Engineer: The target is a bacterial YCII-related domain-containing protein: MARAQLLQFIYTLEPVRPEVVTDPNVWTEKDEQTFQRHWAYLSKATEEGIVILAGRAQDGQGPAICVFEAKSEAEARTFMESDPFVAEGFARARLHPFRVALQRKQKI

The starting antibody Fv, numbered sequentially along each chain, is: VH: QVQLVESGGGLVKPGGSLRLSCAASGFKLEVFPVSWVRQAPGKGLEWVGRIRNWWLDGTTDYAAPVKGRFTFSRDDSKNTLYLQMSSLKTEDTALYYCTTRKVDEDDDDKVFEYWGQGTLVTVSS VL: DIQMTQSPSSLSASVGDRVTITCRASQSVKNFLNWYQQKPGKAPKFLIYAASKLGGGVPSRFRGSGSGTDFTLTISSLQPEDFATYYCQQKSGLTSTFGQGTKVEIK

Modelled complex:
Amino acid sequence: MARAQLLQFIYTLEPVRPEVVTDPNVWTEKDEQTFQRHWAYLSKATEEGIVILAGRAQDGQGPAICVFEAKSEAEARTFMESDPFVAEGFARARLHPFRVALQRKQKI
Amino acid sequence: QVQLVESGGGLVKPGGSLRLSCAASGFKLEVFPVSWVRQAPGKGLEWVGRIRNWWLDGTTDYAAPVKGRFTFSRDDSKNTLYLQMSSLKTEDTALYYCTTRKVDEDDDDKVFEYWGQGTLVTVSS
Amino acid sequence: DIQMTQSPSSLSASVGDRVTITCRASQSVKNFLNWYQQKPGKAPKFLIYAASKLGGGVPSRFRGSGSGTDFTLTISSLQPEDFATYYCQQKSGLTSTFGQGTKVEIK
């Protein structure tokens, strides 16, 4: 029952230091390592079917987002807070209940 | 297993051009910054430049001696980084390495750096 | 560009010796300093990053220290496999530079 009734959520990521979006000089070795852990976290979750879509606006102003499934808001919040970008203080996150209205089939 | 393999080296005359490749396996190249480092025969290591990760849109930085003559590009579909060299000089003769630094997949306190075997570029009349 | 000067250029040592190599930057690089080991015909091997942190799988006999402009690599008890050339590298900005290298030879 719970698996058939998964809820959908979105969280947004906003860097604590806004300049990391546009200025390569401000990235530290620690930032690079945090990004690598973040990528691994979301990649595994995507492979497992938890994450539906993750991406980042390319204009330096729009959001980075993760659209995913969870059994409850509490579970969704745990998932979001476990993202290394959030857990290691690179970015702040905001969680919202969400509904995927349309999704295209993957191009071949 | 993580591996980097350079290719495309060879003999070229001064003023010529050459394109080197750095092919990656075991990881997605776009996630990690990649540096090129060269070593002239019998000499020390010299940093050539870097292409940054996907988050930084692959922003590139170059060492002064090669700026304006060398250009990085990345083909994510082939998991390969290219170094386009032009206006080559005899002082560009070297073994060229690509390298990347990765946090261990199983223990995020461990940091490794992977290097290819190098590809030799000889610039000679 | 930030110039990195290593000292000495070469040294001779015996197995079991304590070996100290220094690296001086022409301006502050904070702690953005790496150390590498290279044997003839091989790619460089990563030893130390952030001045003092060991790379994965690097033996604990290697120790990095320093900050700002003056840095030291110490090998507490030299092993046969440690005879090699050692390089420091700064990466404190957009560009990076290596020191000229220090060759550690068997006495």

Analyst: All structures and binding effects here are computational predictions, not experimental measurements.

Engineer: Is HC V103→D, in CDR-H3, likely to be harmful to binding?

Analyst: Yes, likely harmful. The substitution puts another negative charge into an already acidic loop, but neither version has a reliable pose on the target, so contacts cannot explain the decline. The starting design remains the incumbent.

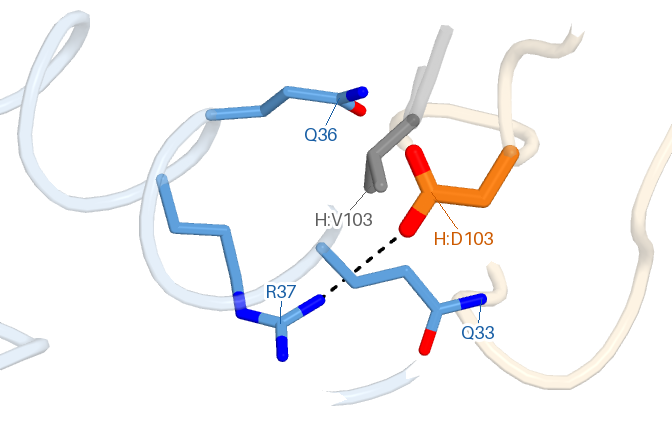
HC V103→D beside target Q33, Q36 and R37, with the old side chain gray, the new one orange and target residues blue. Here and below, any dashes link polar atoms that lie close in one sampled model; the text follows the consensus of the predictions, so the two can differ.

Engineer: Does HC W55→Y, in CDR-H2, favour or disfavour binding?

Analyst: It is predicted to favour binding, and becomes the incumbent. With tryptophan, the antibody cannot be placed with confidence. With tyrosine, a pose emerges: HC Y55 packs against target V21, W27, F35, R56 and F85, and makes a backbone hydrogen bond with target R56. This largely hydrophobic pocket may accommodate one aromatic ring better than tryptophan's two fused rings.

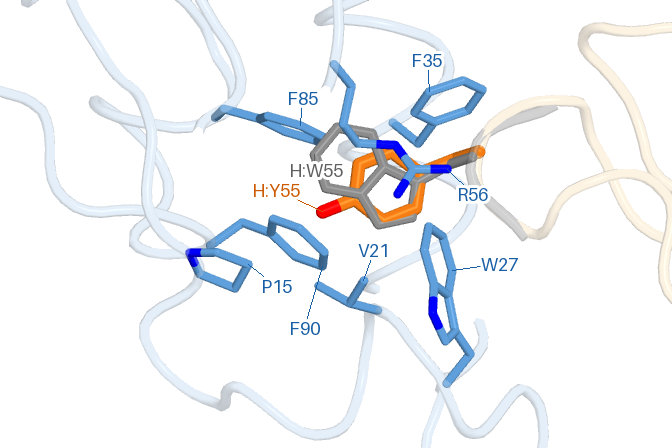
HC W55→Y with target P15, V21, W27, F35, R56, F85 and F90.

Engineer: How would you sum up HC N53→D, in the same loop?

Analyst: A large predicted decline, so the incumbent stays. HC N53 hydrogen-bonds to target E32 and rests against target F35, whereas the aspartate variant has no dependable pose. Asparagine's amide can donate a hydrogen bond to glutamate. Aspartate has almost the same shape, but presumably replaces that bond with repulsion between two negative charges.

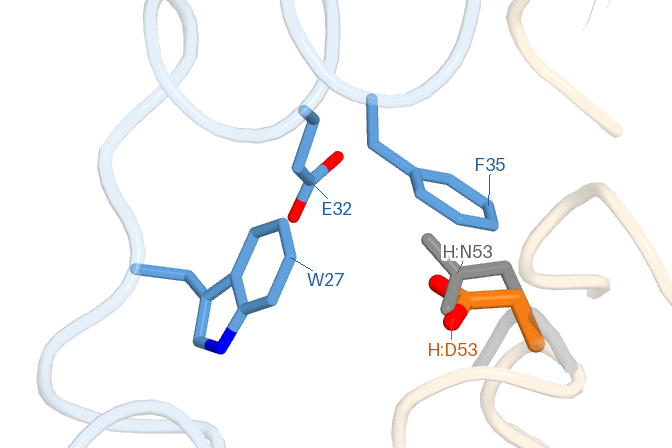
HC N53→D with target W27, E32 and F35.

Engineer: Is HC L56→A, also in CDR-H2, likely to hurt binding?

Analyst: Yes, it likely does, and it is not kept. HC L56 lies against target P24 and W27, and with alanine the pose becomes uncertain. A lone methyl group is probably too short to cover those two rings.

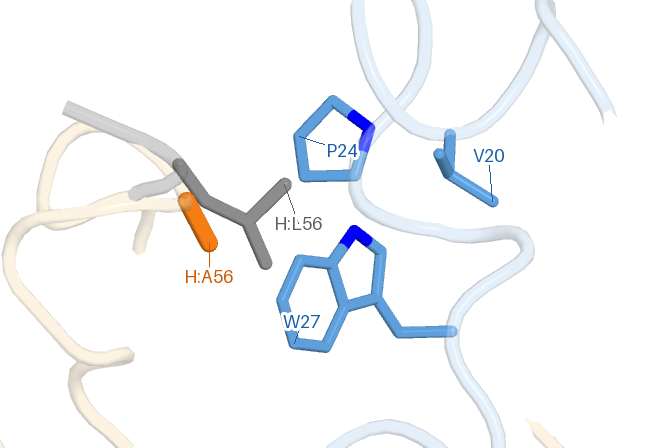
HC L56→A with target V20, P24 and W27.

Engineer: Comment on whether HC L56→G favours or disfavours binding.

Analyst: It disfavours binding in the predictions, so leucine stays. Again, no reliable pose replaces the packing against target P24 and W27. Glycine may also loosen the loop, but the simplest reading of both substitutions is that this spot needs hydrophobic bulk.

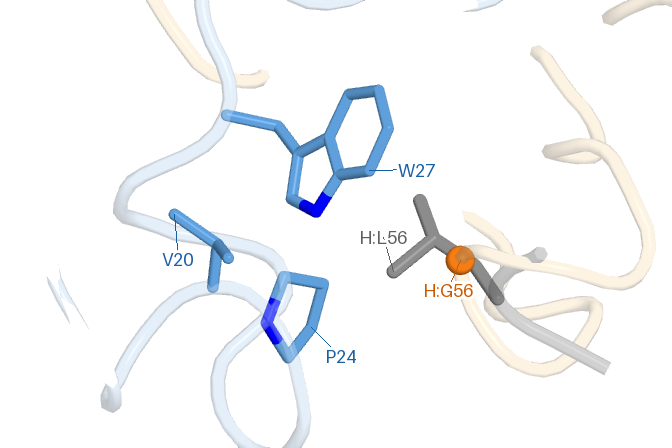
HC L56→G with target V20, P24 and W27.

Engineer: What is the binding consequence of HC Y55→Q?

Analyst: Decline, as predicted against the incumbent, which stays. Tyrosine fills the pocket around target W27, F35 and F85, while the glutamine variant cannot be placed reliably. Glutamine is fairly long and can form hydrogen bonds, but its flexible, polar side chain is probably a poor partner for these aromatic walls.

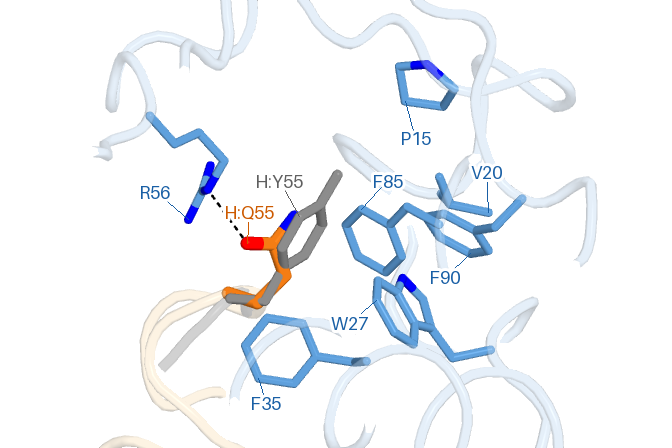
HC Y55→Q with target P15, V20, W27, F35, R56, F85 and F90.

Engineer: Would HC Y55→G be harmful to binding?

Analyst: Yes, likely harmful, and tyrosine is retained. Glycine leaves nothing to fill the pocket, and the pose is again uncertain. A backbone hydrogen bond like the one to target R56 could in principle survive, but it seems insufficient without side-chain packing.

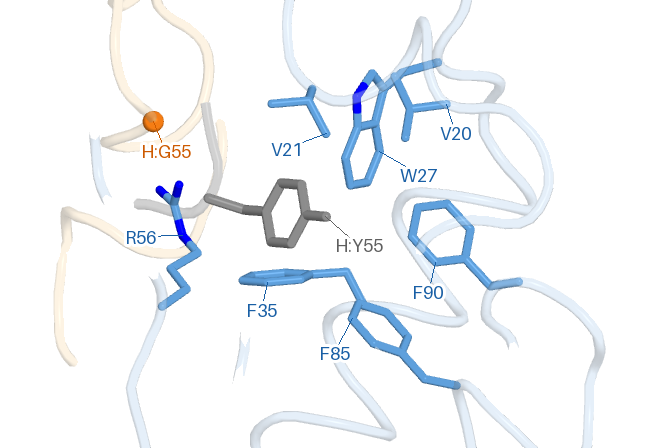
HC Y55→G with target V20, V21, W27, F35, R56, F85 and F90.

Engineer: Which way does HC D109→N, in CDR-H3, move binding?

Analyst: It strongly favours binding in the model, and becomes the incumbent. HC D109 has no consistent contact with the target, and N109 only grazes target R37. Meanwhile, HC L56 loses its contact with target P24, and LC Y49 its contact with target E29. These changes do not explain so large a gain. One possibility is that removing a charge from this acidic loop eases repulsion, either within the loop or with the target's glutamates.

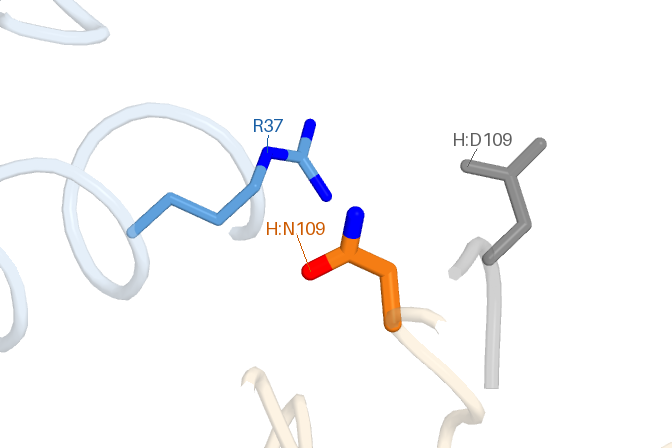
HC D109→N near target R37, with the old binder laid onto the new pose.

Engineer: Describe briefly what HC Y55→S does to binding.

Analyst: A steep predicted decline, and it is dropped. In the current incumbent, HC Y55 reaches target F90 as well as V21, W27, F35, R56 and F85. With serine there is no trustworthy pose. Serine offers a hydroxyl but no ring, which suggests that a hydroxyl alone cannot do tyrosine's job.

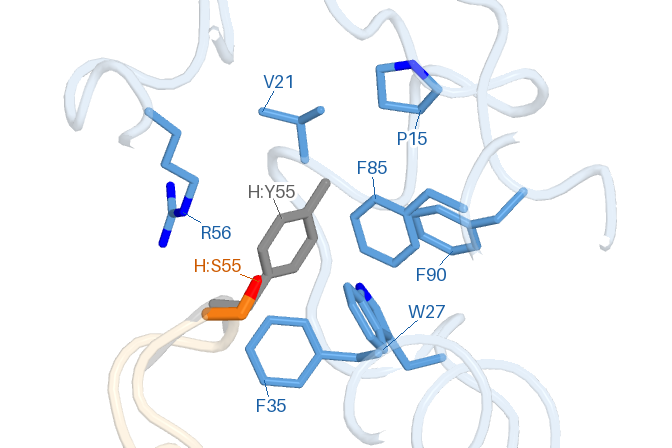
HC Y55→S with target P15, V21, W27, F35, R56, F85 and F90.

Engineer: Is LC L94→S, in CDR-L3, likely to be harmful?

Analyst: No, it is likely very beneficial, and it joins the incumbent. LC L94 packs against target P24 and N25, whereas S94 makes a backbone hydrogen bond with N25. Elsewhere, HC L56 regains target P24, HC Y55 adds target V20, and HC V111 meets target Q33. The smaller, polar residue may let the whole antibody settle more closely, so the gain need not come from the new hydrogen bond alone.

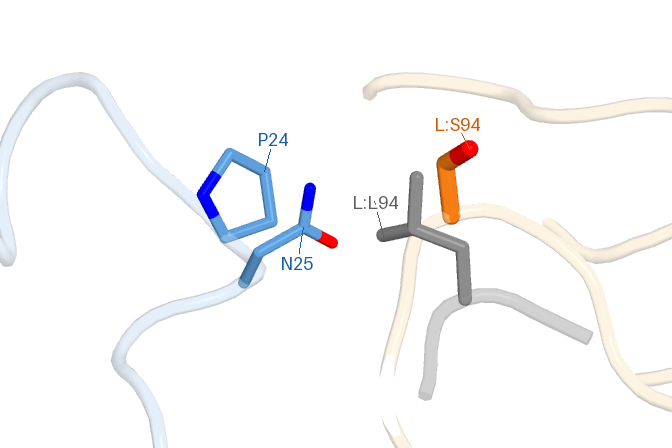
LC L94→S with target P24 and N25.

Engineer: Does HC Y55→V favour or disfavour binding?

Analyst: It is predicted to disfavour binding strongly, so the incumbent holds. Valine keeps the backbone hydrogen bond with target R56 and the packing against target W27 and F35. It loses tyrosine's packing against target V20, V21, R56, F85 and F90. HC D108 gains packing and a backbone hydrogen bond with target R37, without making up the loss. Being hydrophobic is apparently not enough: the side chain also needs the reach to fill the pocket.

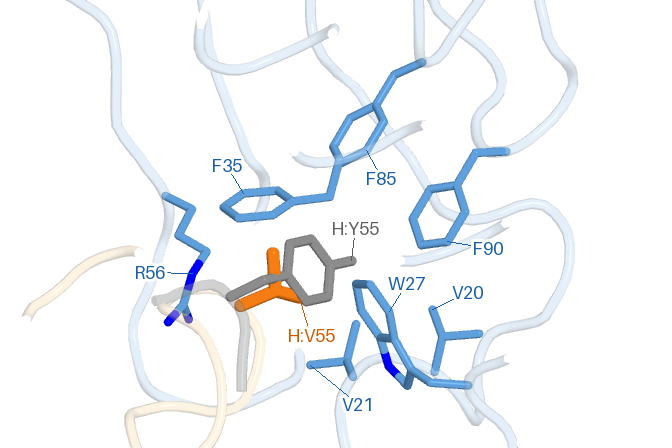
HC Y55→V with target V20, V21, W27, F35, R56, F85 and F90.

Engineer: What is the binding consequence of LC F32→A, in CDR-L1?

Analyst: Essentially none is predicted, and the incumbent is unchanged. LC F32 rests against target T28, while alanine makes no lasting contact. A ring lying against a small polar residue may simply contribute little, so appearing at the interface does not make a residue essential.

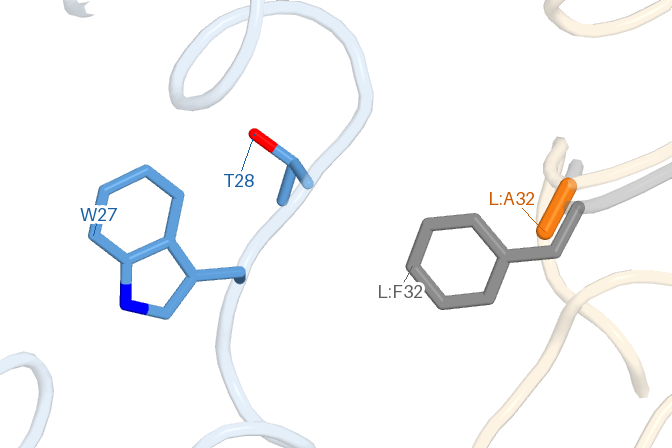
LC F32→A with target W27 and T28.

Engineer: Is HC V31→L, in CDR-H1, likely to harm binding?

Analyst: Yes, likely harmful, so valine stays. HC V31 touches both target F35 and W39. Leucine keeps only W39, and HC W54 picks up a contact with F35. Since both side chains are hydrophobic, shape is the probable cause, with the compact valine fitting better against the two rings.

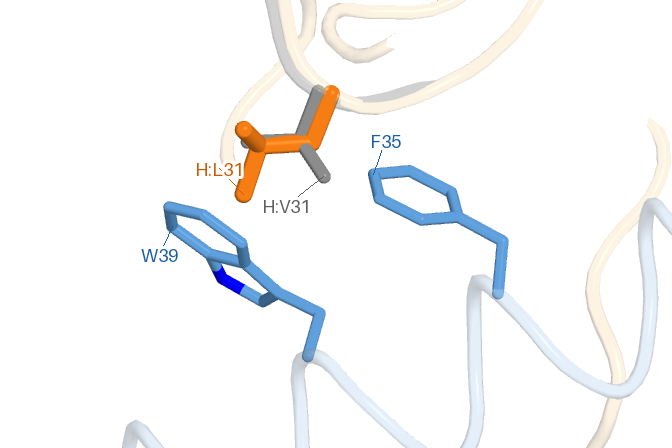
HC V31→L with target F35 and W39.

Engineer: Comment on how HC D57→I, in CDR-H2, affects binding.

Analyst: It heavily disfavours binding in the predictions, and is not carried forward. HC D57 only brushes target R56 and Q58, and isoleucine brushes just Q58. The surrounding contacts shift too: HC V31 loses target F35 and HC Y55 loses target V20, while HC W54 gains target F35 and HC T59 gains target P24. Aspartate may help through attraction to the arginine or by shaping the loop that presents HC Y55. Its slight direct contacts do not settle which.

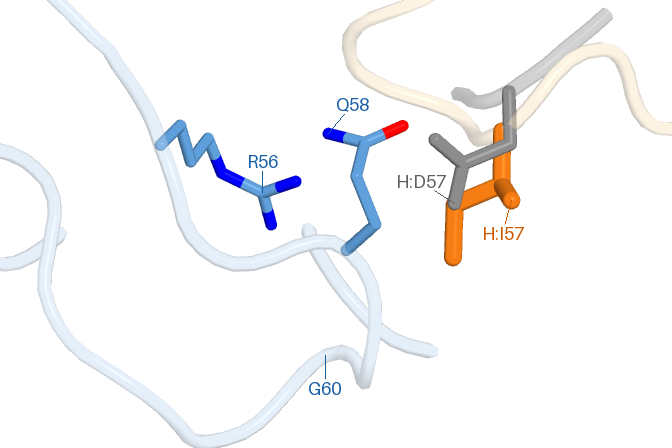
HC D57→I with target R56, Q58 and G60.

Engineer: What effect does HC W54→M, in CDR-H2, have on binding?

Analyst: None, or close to it, in the model, so the incumbent stays. HC W54 packs against target W39 and R56. Methionine keeps W39 and loses R56, while HC D108 gains a backbone hydrogen bond with target R37. A long, flexible hydrophobic side chain seems an adequate stand-in for the ring here.

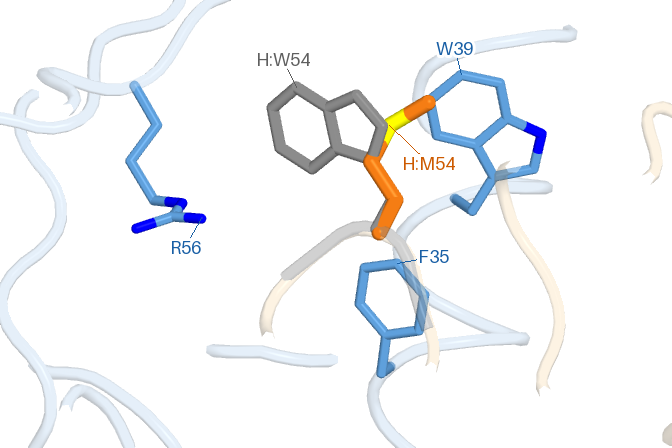
HC W54→M with target F35, W39 and R56.

Engineer: Which design comes out best overall?

Analyst: The one carrying HC W55→Y, HC D109→N and LC L94→S. It is predicted to bind far better than the start, and its modelled interface is confident. Its sequence is: VH: QVQLVESGGGLVKPGGSLRLSCAASGFKLEVFPVSWVRQAPGKGLEWVGRIRNWYLDGTTDYAAPVKGRFTFSRDDSKNTLYLQMSSLKTEDTALYYCTTRKVDEDDDNKVFEYWGQGTLVTVSS VL: DIQMTQSPSSLSASVGDRVTITCRASQSVKNFLNWYQQKPGKAPKFLIYAASKLGGGVPSRFRGSGSGTDFTLTISSLQPEDFATYYCQQKSGSTSTFGQGTKVEIK

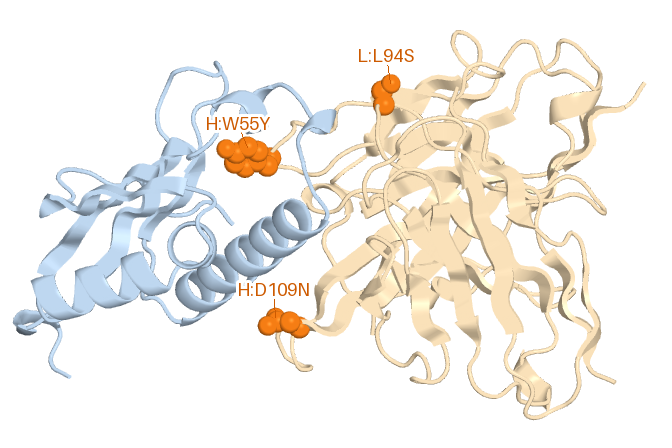
The whole final complex, with the target pale blue, the binder pale orange and the side chains that differ from the start as orange spheres.

Engineer: What does this target want from a binder?

Analyst: The predictions favour an interface centred on CDR-H2, with tyrosine at HC 55 filling the pocket lined by target V20, V21, W27, F35, R56, F85 and F90. Around it, they favour a neutral hydrogen-bond donor at HC 53 for target E32, leucine's bulk at HC 56 for target P24 and W27, compact valine at HC 31 for target F35 and W39, and aspartate at HC 57. Serine is preferred to leucine at LC 94, beside target N25, and asparagine to aspartate at HC 109.

In the final model, HC R101 and LC K91 also form salt bridges with target E29, and HC R101 and V103 make backbone hydrogen bonds with target Q36, though no step isolates those bonds. There appears to be latitude at HC 54, which tolerates methionine, and LC 32, which tolerates alanine.

The predictions argue against a new negative charge at HC 53 or 103, trimming HC 56, leucine at HC 31 and isoleucine at HC 57. Above all, they argue against giving up tyrosine at HC 55, where larger tryptophan, polar glutamine and the smaller residues tried all fare worse.